Nanobody design against a peptidase A2 domain

A helix proline, whose ring offers a small nonpolar surface for side chains to close around, was the landmark of this site on a peptidase A2 domain-containing protein from the Terrabacteria group. Every structure and binding outcome here was computed, not measured.

Target sequence: MGTFRQHIEVGSSEAGPFAPVEALVDTGATYTLLPRAVVAPLGVRPREREEFILAGGRMVEREIAIVVVRLDGRTRPTVCVIDDVAPNALLGTVTLEGFGLAVDPVNRRLIPAPKYLA

Starting nanobody, numbered sequentially along the chain: QVQLQESGGGLVQPGGSLRLSCAASGDTSNINSVGWYRQAPGHQRELVAVKWSNGLELYTESVKGRFTISRDNARKMVYLQMNSLKPEDTAVYYCNALKITRRGGTTRYYDYWGQGTQVTVSS

The predicted pose of the binder on its target:
Amino acid sequence: MGTFRQHIEVGSSEAGPFAPVEALVDTGATYTLLPRAVVAPLGVRPREREEFILAGGRMVEREIAIVVVRLDGRTRPTVCVIDDVAPNALLGTVTLEGFGLAVDPVNRRLIPAPKYLA
Amino acid sequence: QVQLQESGGGLVQPGGSLRLSCAASGDTSNINSVGWYRQAPGHQRELVAVKWSNGLELYTESVKGRFTISRDNARKMVYLQMNSLKPEDTAVYYCNALKITRRGGTTRYYDYWGQGTQVTVSS
Repeated sequence: MGTFRQHIEVGSSEAGPFAPVEALVDTGATYTLLPRAVVAPLGVRPREREEFILAGGRMVEREIAIVVVRLDGRTRPTVCVIDDVAPNALLGTVTLEGFGLAVDPVNRRLIPAPKYLA
Repeated sequence: QVQLQESGGGLVQPGGSLRLSCAASGDTSNINSVGWYRQAPGHQRELVAVKWSNGLELYTESVKGRFTISRDNARKMVYLQMNSLKPEDTAVYYCNALKITRRGGTTRYYDYWGQGTQVTVSS
């Protein structure tokens, strides 16, 4: 399972300002995870709490927010999980698909992907 | 507990300068970030500047190059130097600090705000 680091920028709105974030690209993660230490000072507010299933089946509850991401020359909103435990951000598949991106596991980079309507 | 108190606001002409101060008291350990926000009448509070403990600084676009945030940990002070002030900078300015602690597997965050100081820029 190849993971790699990707530079992104994160803000609370499309007007910014945007903070630089180095995120681990992880196609095993559905949602992007962002550390509270990074996003709370930008004014990102939790929208709700949801239950998630960890590896091994254990249930946990985490806060969900909407953030704006700059990536691949585009600026788009995405759902994220606010993470209090790990210091590193994760870039998940919901965000990647929203940017029309896929992972090239051989060259460990993001590449364009076809977008299917339906 | 952390208490924040702003000072240094006032009336200034366009093009002028002000330095806002924020005195922190109480247990100031484990401060993750300090920041300044502002709110004009009829508007939502907006981020002006933030400084993380790792030294990263970020400014809203309208103040970039004119405002500078700084922190003096020994004196428990946060500053906002505001240069080249414009009428659109008129607002109440609030100091903010975010404290994050971890104890066992539990993480807690504390978001502290001052009471605000008025800045008015008019001819």

The proline, P41, shared its helical stretch with the target's R36, A37, V38, A40 and L42. The nanobody initially met it with S33, Y37, W52 and L98. Binder L47, L56 and L58 covered the target's loop and strand from P17 to P20, while CDR3 reached target R36, A37 and D84.

Against the target, the N32Y+W52Y+Y109E form was predicted to perform far worse than the starting design. Binder N32 in CDR1 and W52 in CDR2 had both hydrogen-bonded to the target's A37 backbone, and Y109 in CDR3 had rested against target R36. The mutant could not be placed reliably, so the three swaps could not be told apart.

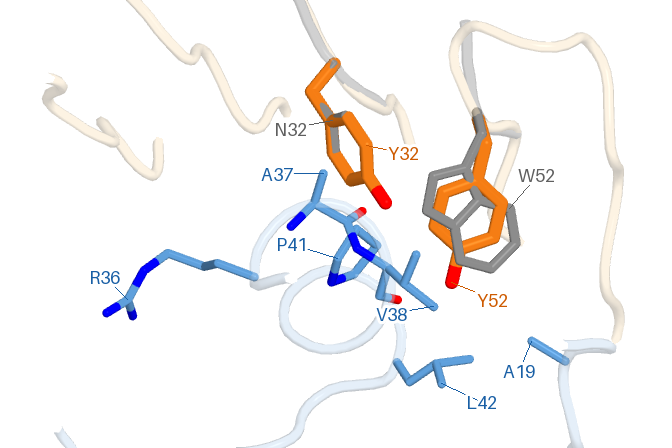
W52Y and N32Y laid onto the earlier pose near target A37, V38 and P41, with old side chains gray, new ones orange and target residues blue. Throughout, dashed lines are the polar contacts of just the one model drawn; only those that persist from model to model count as bonds in the text.

Mutant S33A+Y59V+I100R had greatly diminished predicted binding. Binder S33 had touched target P41, Y59 had grazed P17, and I100 had leaned on A37. No dependable pose emerged. Arginine may have suited the small, nonpolar A37 poorly, but that swap was not isolated.

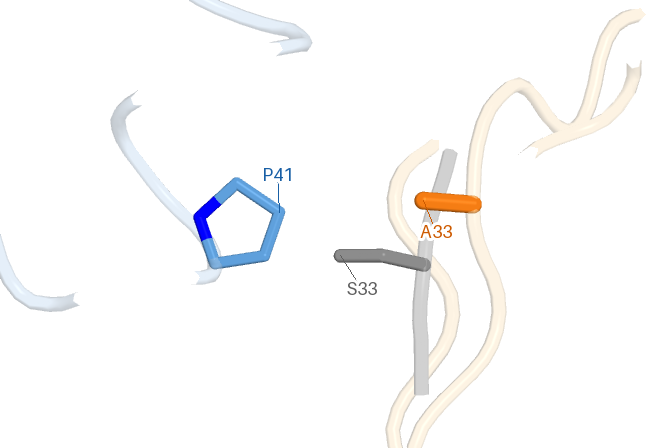
S33A beside target P41.

W52Y alone was predicted to bind more tightly than the start. The tryptophan had contacted target V38, P41 and L42. Tyrosine kept V38 and P41 and moved the hydrogen bond from the A37 backbone to that of V38, while binder L47 picked up L42. The smaller ring, with its hydroxyl, probably fitted the helix better. This became the best design so far.

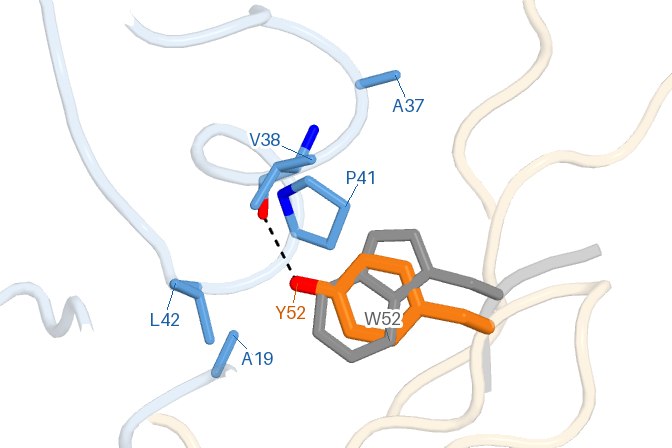
W52Y among target A37, V38, P41 and L42.

The L58I form was predicted to perform about as well as the best design so far. Both side chains at this CDR2 position contacted target P17, F18 and A19, as might be expected of two nonpolar isomers. Leucine stayed.

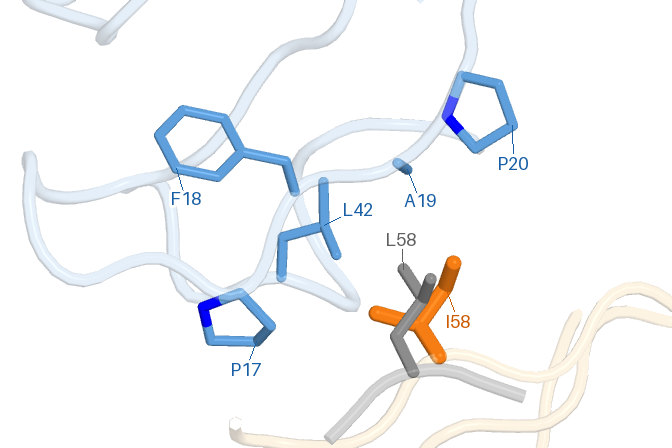
L58I beside target P17, F18 and A19.

Mutant N32Y+S33A+L98W showed enhanced binding in the model. Binder Y32 gave up the asparagine's hydrogen bond but reached target P41 as well as A37. A33 stayed on P41, and W98 in CDR3 covered A40 and P41 as leucine had. Binder Y37 gained a hydrogen bond to the target's G43 backbone, and binder Y109 made contact with target A37 as I100 lost it. More aromatic surface around the proline plausibly helped, though the credit belonged to the set. All three swaps were carried forward.

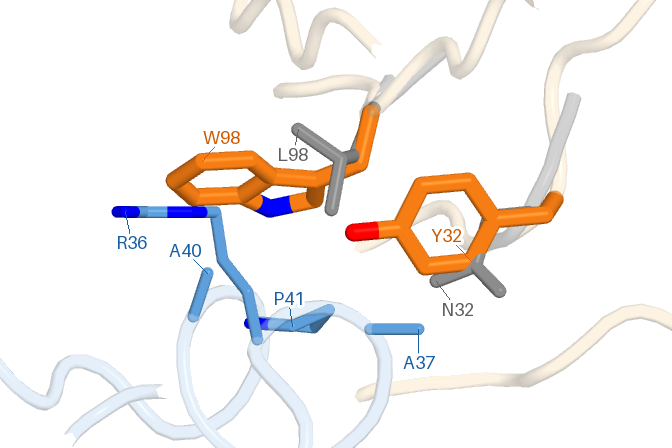
N32Y and L98W near target A37, A40 and P41.

Y32F+V50I+L56F was predicted to bind much more loosely than the best design so far. Binder F32 still met target A37 and P41, I50 in CDR2 added L42 to the valine's P41 contact, and F56 stayed on P20. The bond from binder Y37 to target G43 disappeared. The missing hydroxyl or added bulk may have mattered, but such similar contacts did little to explain the drop.

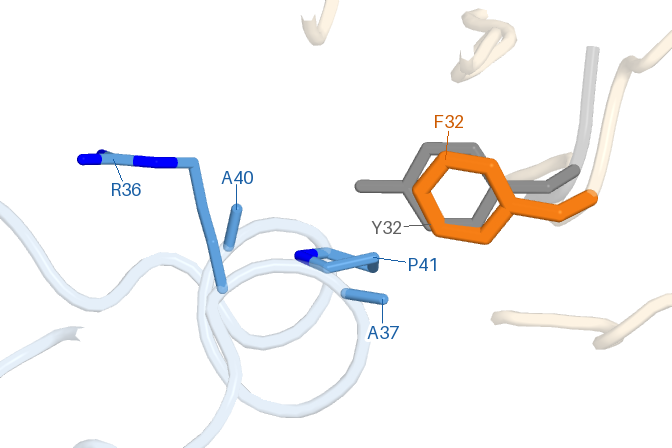
Y32F near target A37 and P41.

The Y32S+Y52L+Y109E form was expected to perform far worse, and its placement was uncertain. It removed two binder rings from target P41, the hydroxyl that bonded to V38, and a third ring spanning R36, A37 and D84. Losing so much aromatic surface was a plausible cause. Glutamate at 109, which might pair with target R36 but repel D84, had now appeared in two poorly rated mutants, never alone.

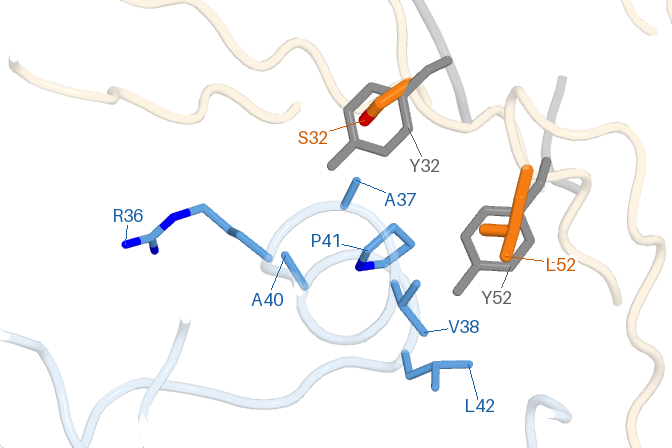
Y52L and Y32S near target A37, V38 and P41.

Mutant V50I+L56F+L58R had sharply diminished predicted binding and no trustworthy pose. The original binder residues had covered target P41, P20 and P17 to A19, respectively. Arginine brought charge to a nonpolar patch, but V50I and L56F had already featured in one large drop, so it could not take the blame alone.

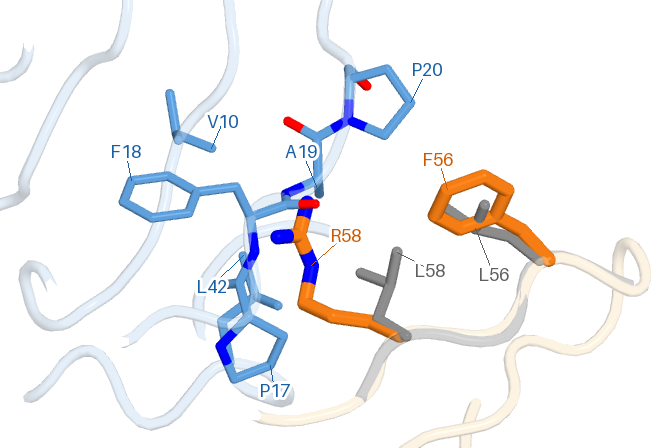
L58R and L56F laid onto the earlier pose near target P17, F18, A19 and P20.

N30G+S53D+T107V came out as a likely tighter binder than the best design so far. Binder positions 30 in CDR1 and 53 in CDR2 had no lasting target contact before or after, and position 107 in CDR3 only brushed target D84 either way. Binder Y32 gained a hydrogen bond to the target's A37 backbone, while binder Y37 lost its bond to G43. The swapped residues' contacts did not explain the gain, which may have come indirectly through loop shape. All three were kept.

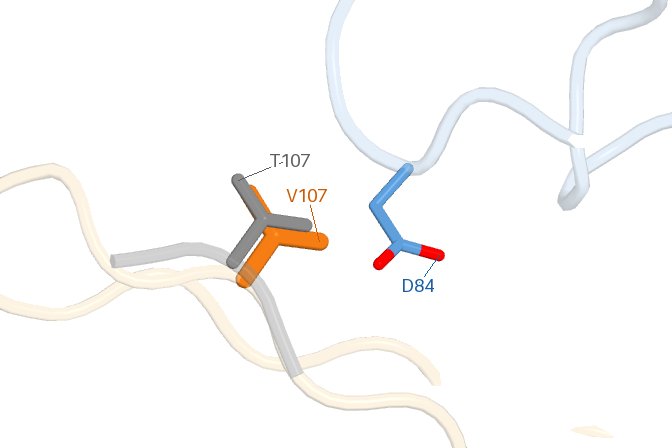
T107V near target D84.

Against the target, the Y32N+L58I+V107R form was predicted to fare far worse. Binder N32 held the hydrogen bond to target A37 but lost the ring's contacts with A37 and P41. I58 added P17 and L42, and R107 merely skimmed D84, A86 and P87. Binder Y37 gained a bond to the P41 backbone, but framework residues T60 and E61 lost the hydrogen bonds they had been making to the target's A15 backbone. Since L58I had been neutral earlier, the other two swaps were likelier causes.

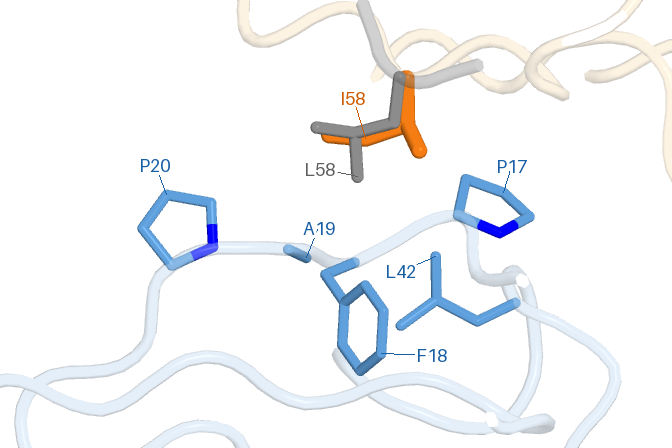
L58I near target P17, F18, A19 and L42.

Mutant Y32Q+L58F+V107G showed greatly reduced binding in the model, with no reliable placement. It took the binder's ring away from target A37 and P41, put a bulkier residue by F18 and A19, and removed the side chain near D84. Their separate effects remained unknown.

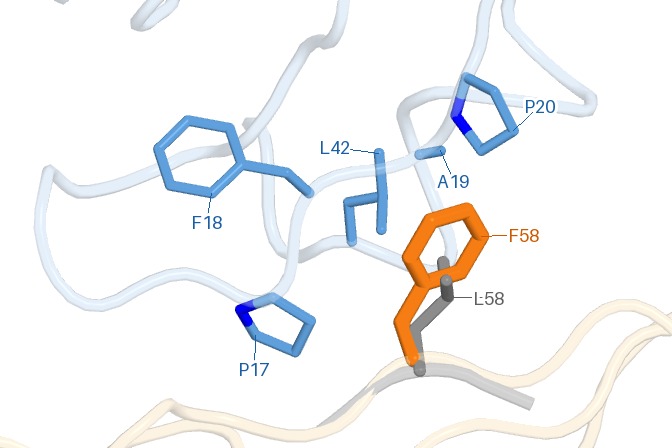
L58F laid onto the earlier pose near target F18 and A19.

V50L+Y59F+Y109R was predicted to be a far looser binder. Its L50 added target L42 to the P41 contact, and F59 still just grazed P17. R109 kept the tyrosine's hydrogen bond to the D84 backbone and formed a salt bridge with that residue, but lost A37 and sat close to the like charge of target R36. Binder Y37 again bonded to P41, and both bonds to A15 were lost. Repulsion may have offset the salt bridge, although the other swaps could have contributed.

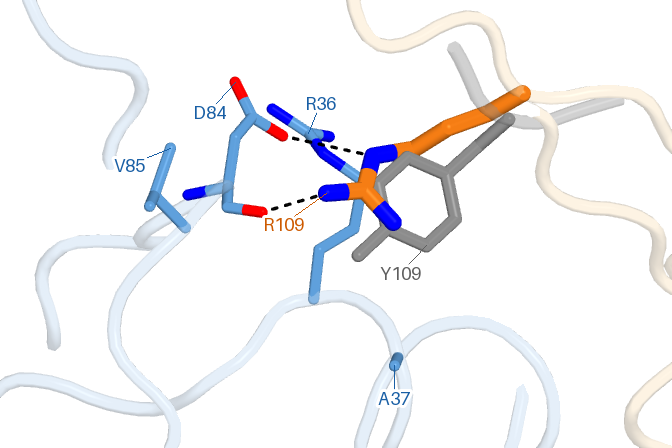
Y109R near target R36, A37 and D84.

The L58T+Y59I+Y109F form was also predicted to perform far worse, and no convincing pose was found. It put a smaller, more polar binder residue by target F18 and A19, removed the ring near P17, and deleted the hydroxyl that probably bonded to the D84 backbone. Any of these might have been costly.

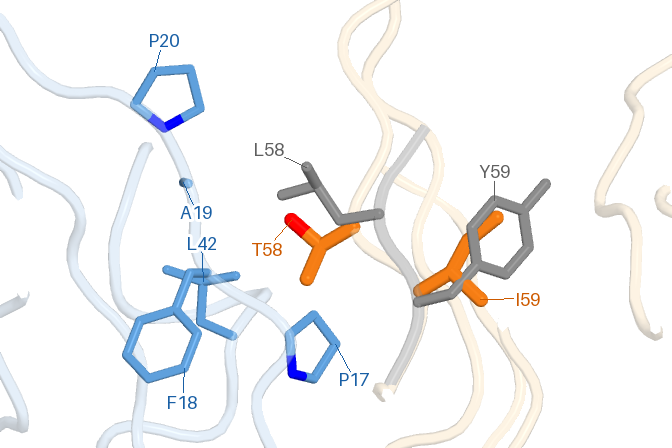
L58T and Y59I laid onto the earlier pose near target P17, F18 and A19.

Mutant Y32D had greatly diminished predicted binding. Tyrosine had covered target A37 and P41 and bonded to the A37 backbone, whereas aspartate hardly reached A37. Binder V50 also lost P41 and both bonds to A15 vanished, despite new contacts from binder Y37 to P41 and V107 to D84. This single swap suggested that a short, charged side chain was a poor substitute for the ring on this nonpolar face.

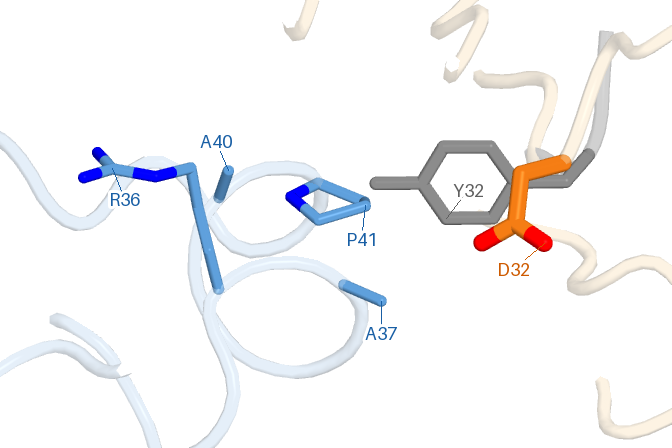
Y32D near target A37 and P41.

L58Q was expected to bind more loosely than the best design so far. Leucine had contacted target F18 and A19, and glutamine kept only F18. A polar amide probably suited this patch less well than leucine or isoleucine.

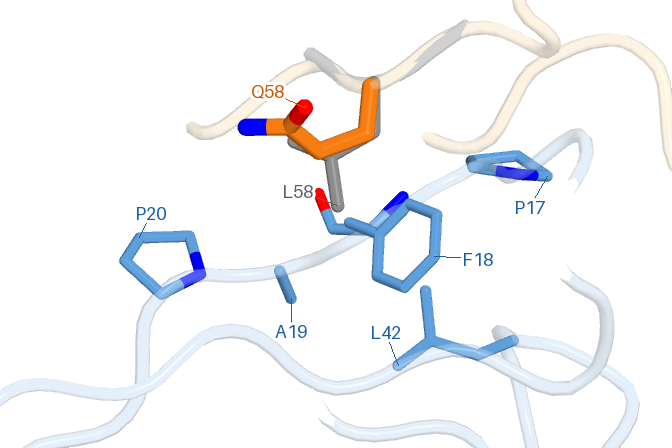
L58Q beside target F18 and A19.

The best design overall carried N30G+N32Y+S33A+W52Y+S53D+L98W+T107V. It had a confidently modelled interface and was predicted to bind far better than the start.

Final sequence: QVQLQESGGGLVQPGGSLRLSCAASGDTSGIYAVGWYRQAPGHQRELVAVKYDNGLELYTESVKGRFTISRDNARKMVYLQMNSLKPEDTAVYYCNAWKITRRGGTVRYYDYWGQGTQVTVSS

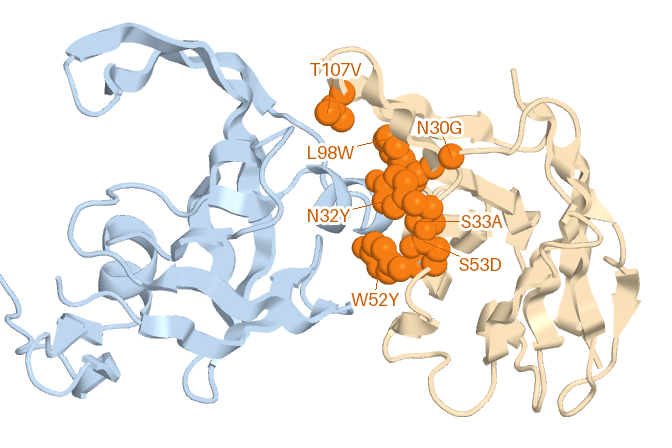
The final complex, with the target pale blue, the binder pale orange and side chains that differ from the start as orange spheres.

The predictions favored a binder that surrounded target P41 with Y32, Y52 and W98, supported by small A33 and V50. Tyrosine at 32 and 52 combined a ring with a hydrogen bond to the helix backbone, and both positions had support from single swaps. The case for A33 and W98 rested on a combination. Along target P17 to P20, the models favored aliphatic side chains: leucine at binder 47 and 56, and leucine or isoleucine at 58. Binder Y109 spanned target R36, A37 and D84 without a charge, and binder T60 and E61 held the target's A15 backbone.

The clearest things for the binder to avoid were aspartate at 32 and glutamine at 58. Charge at 109 and extra bulk at 50 or 56 also went with weaker predicted binding, but were only ever tried alongside other swaps.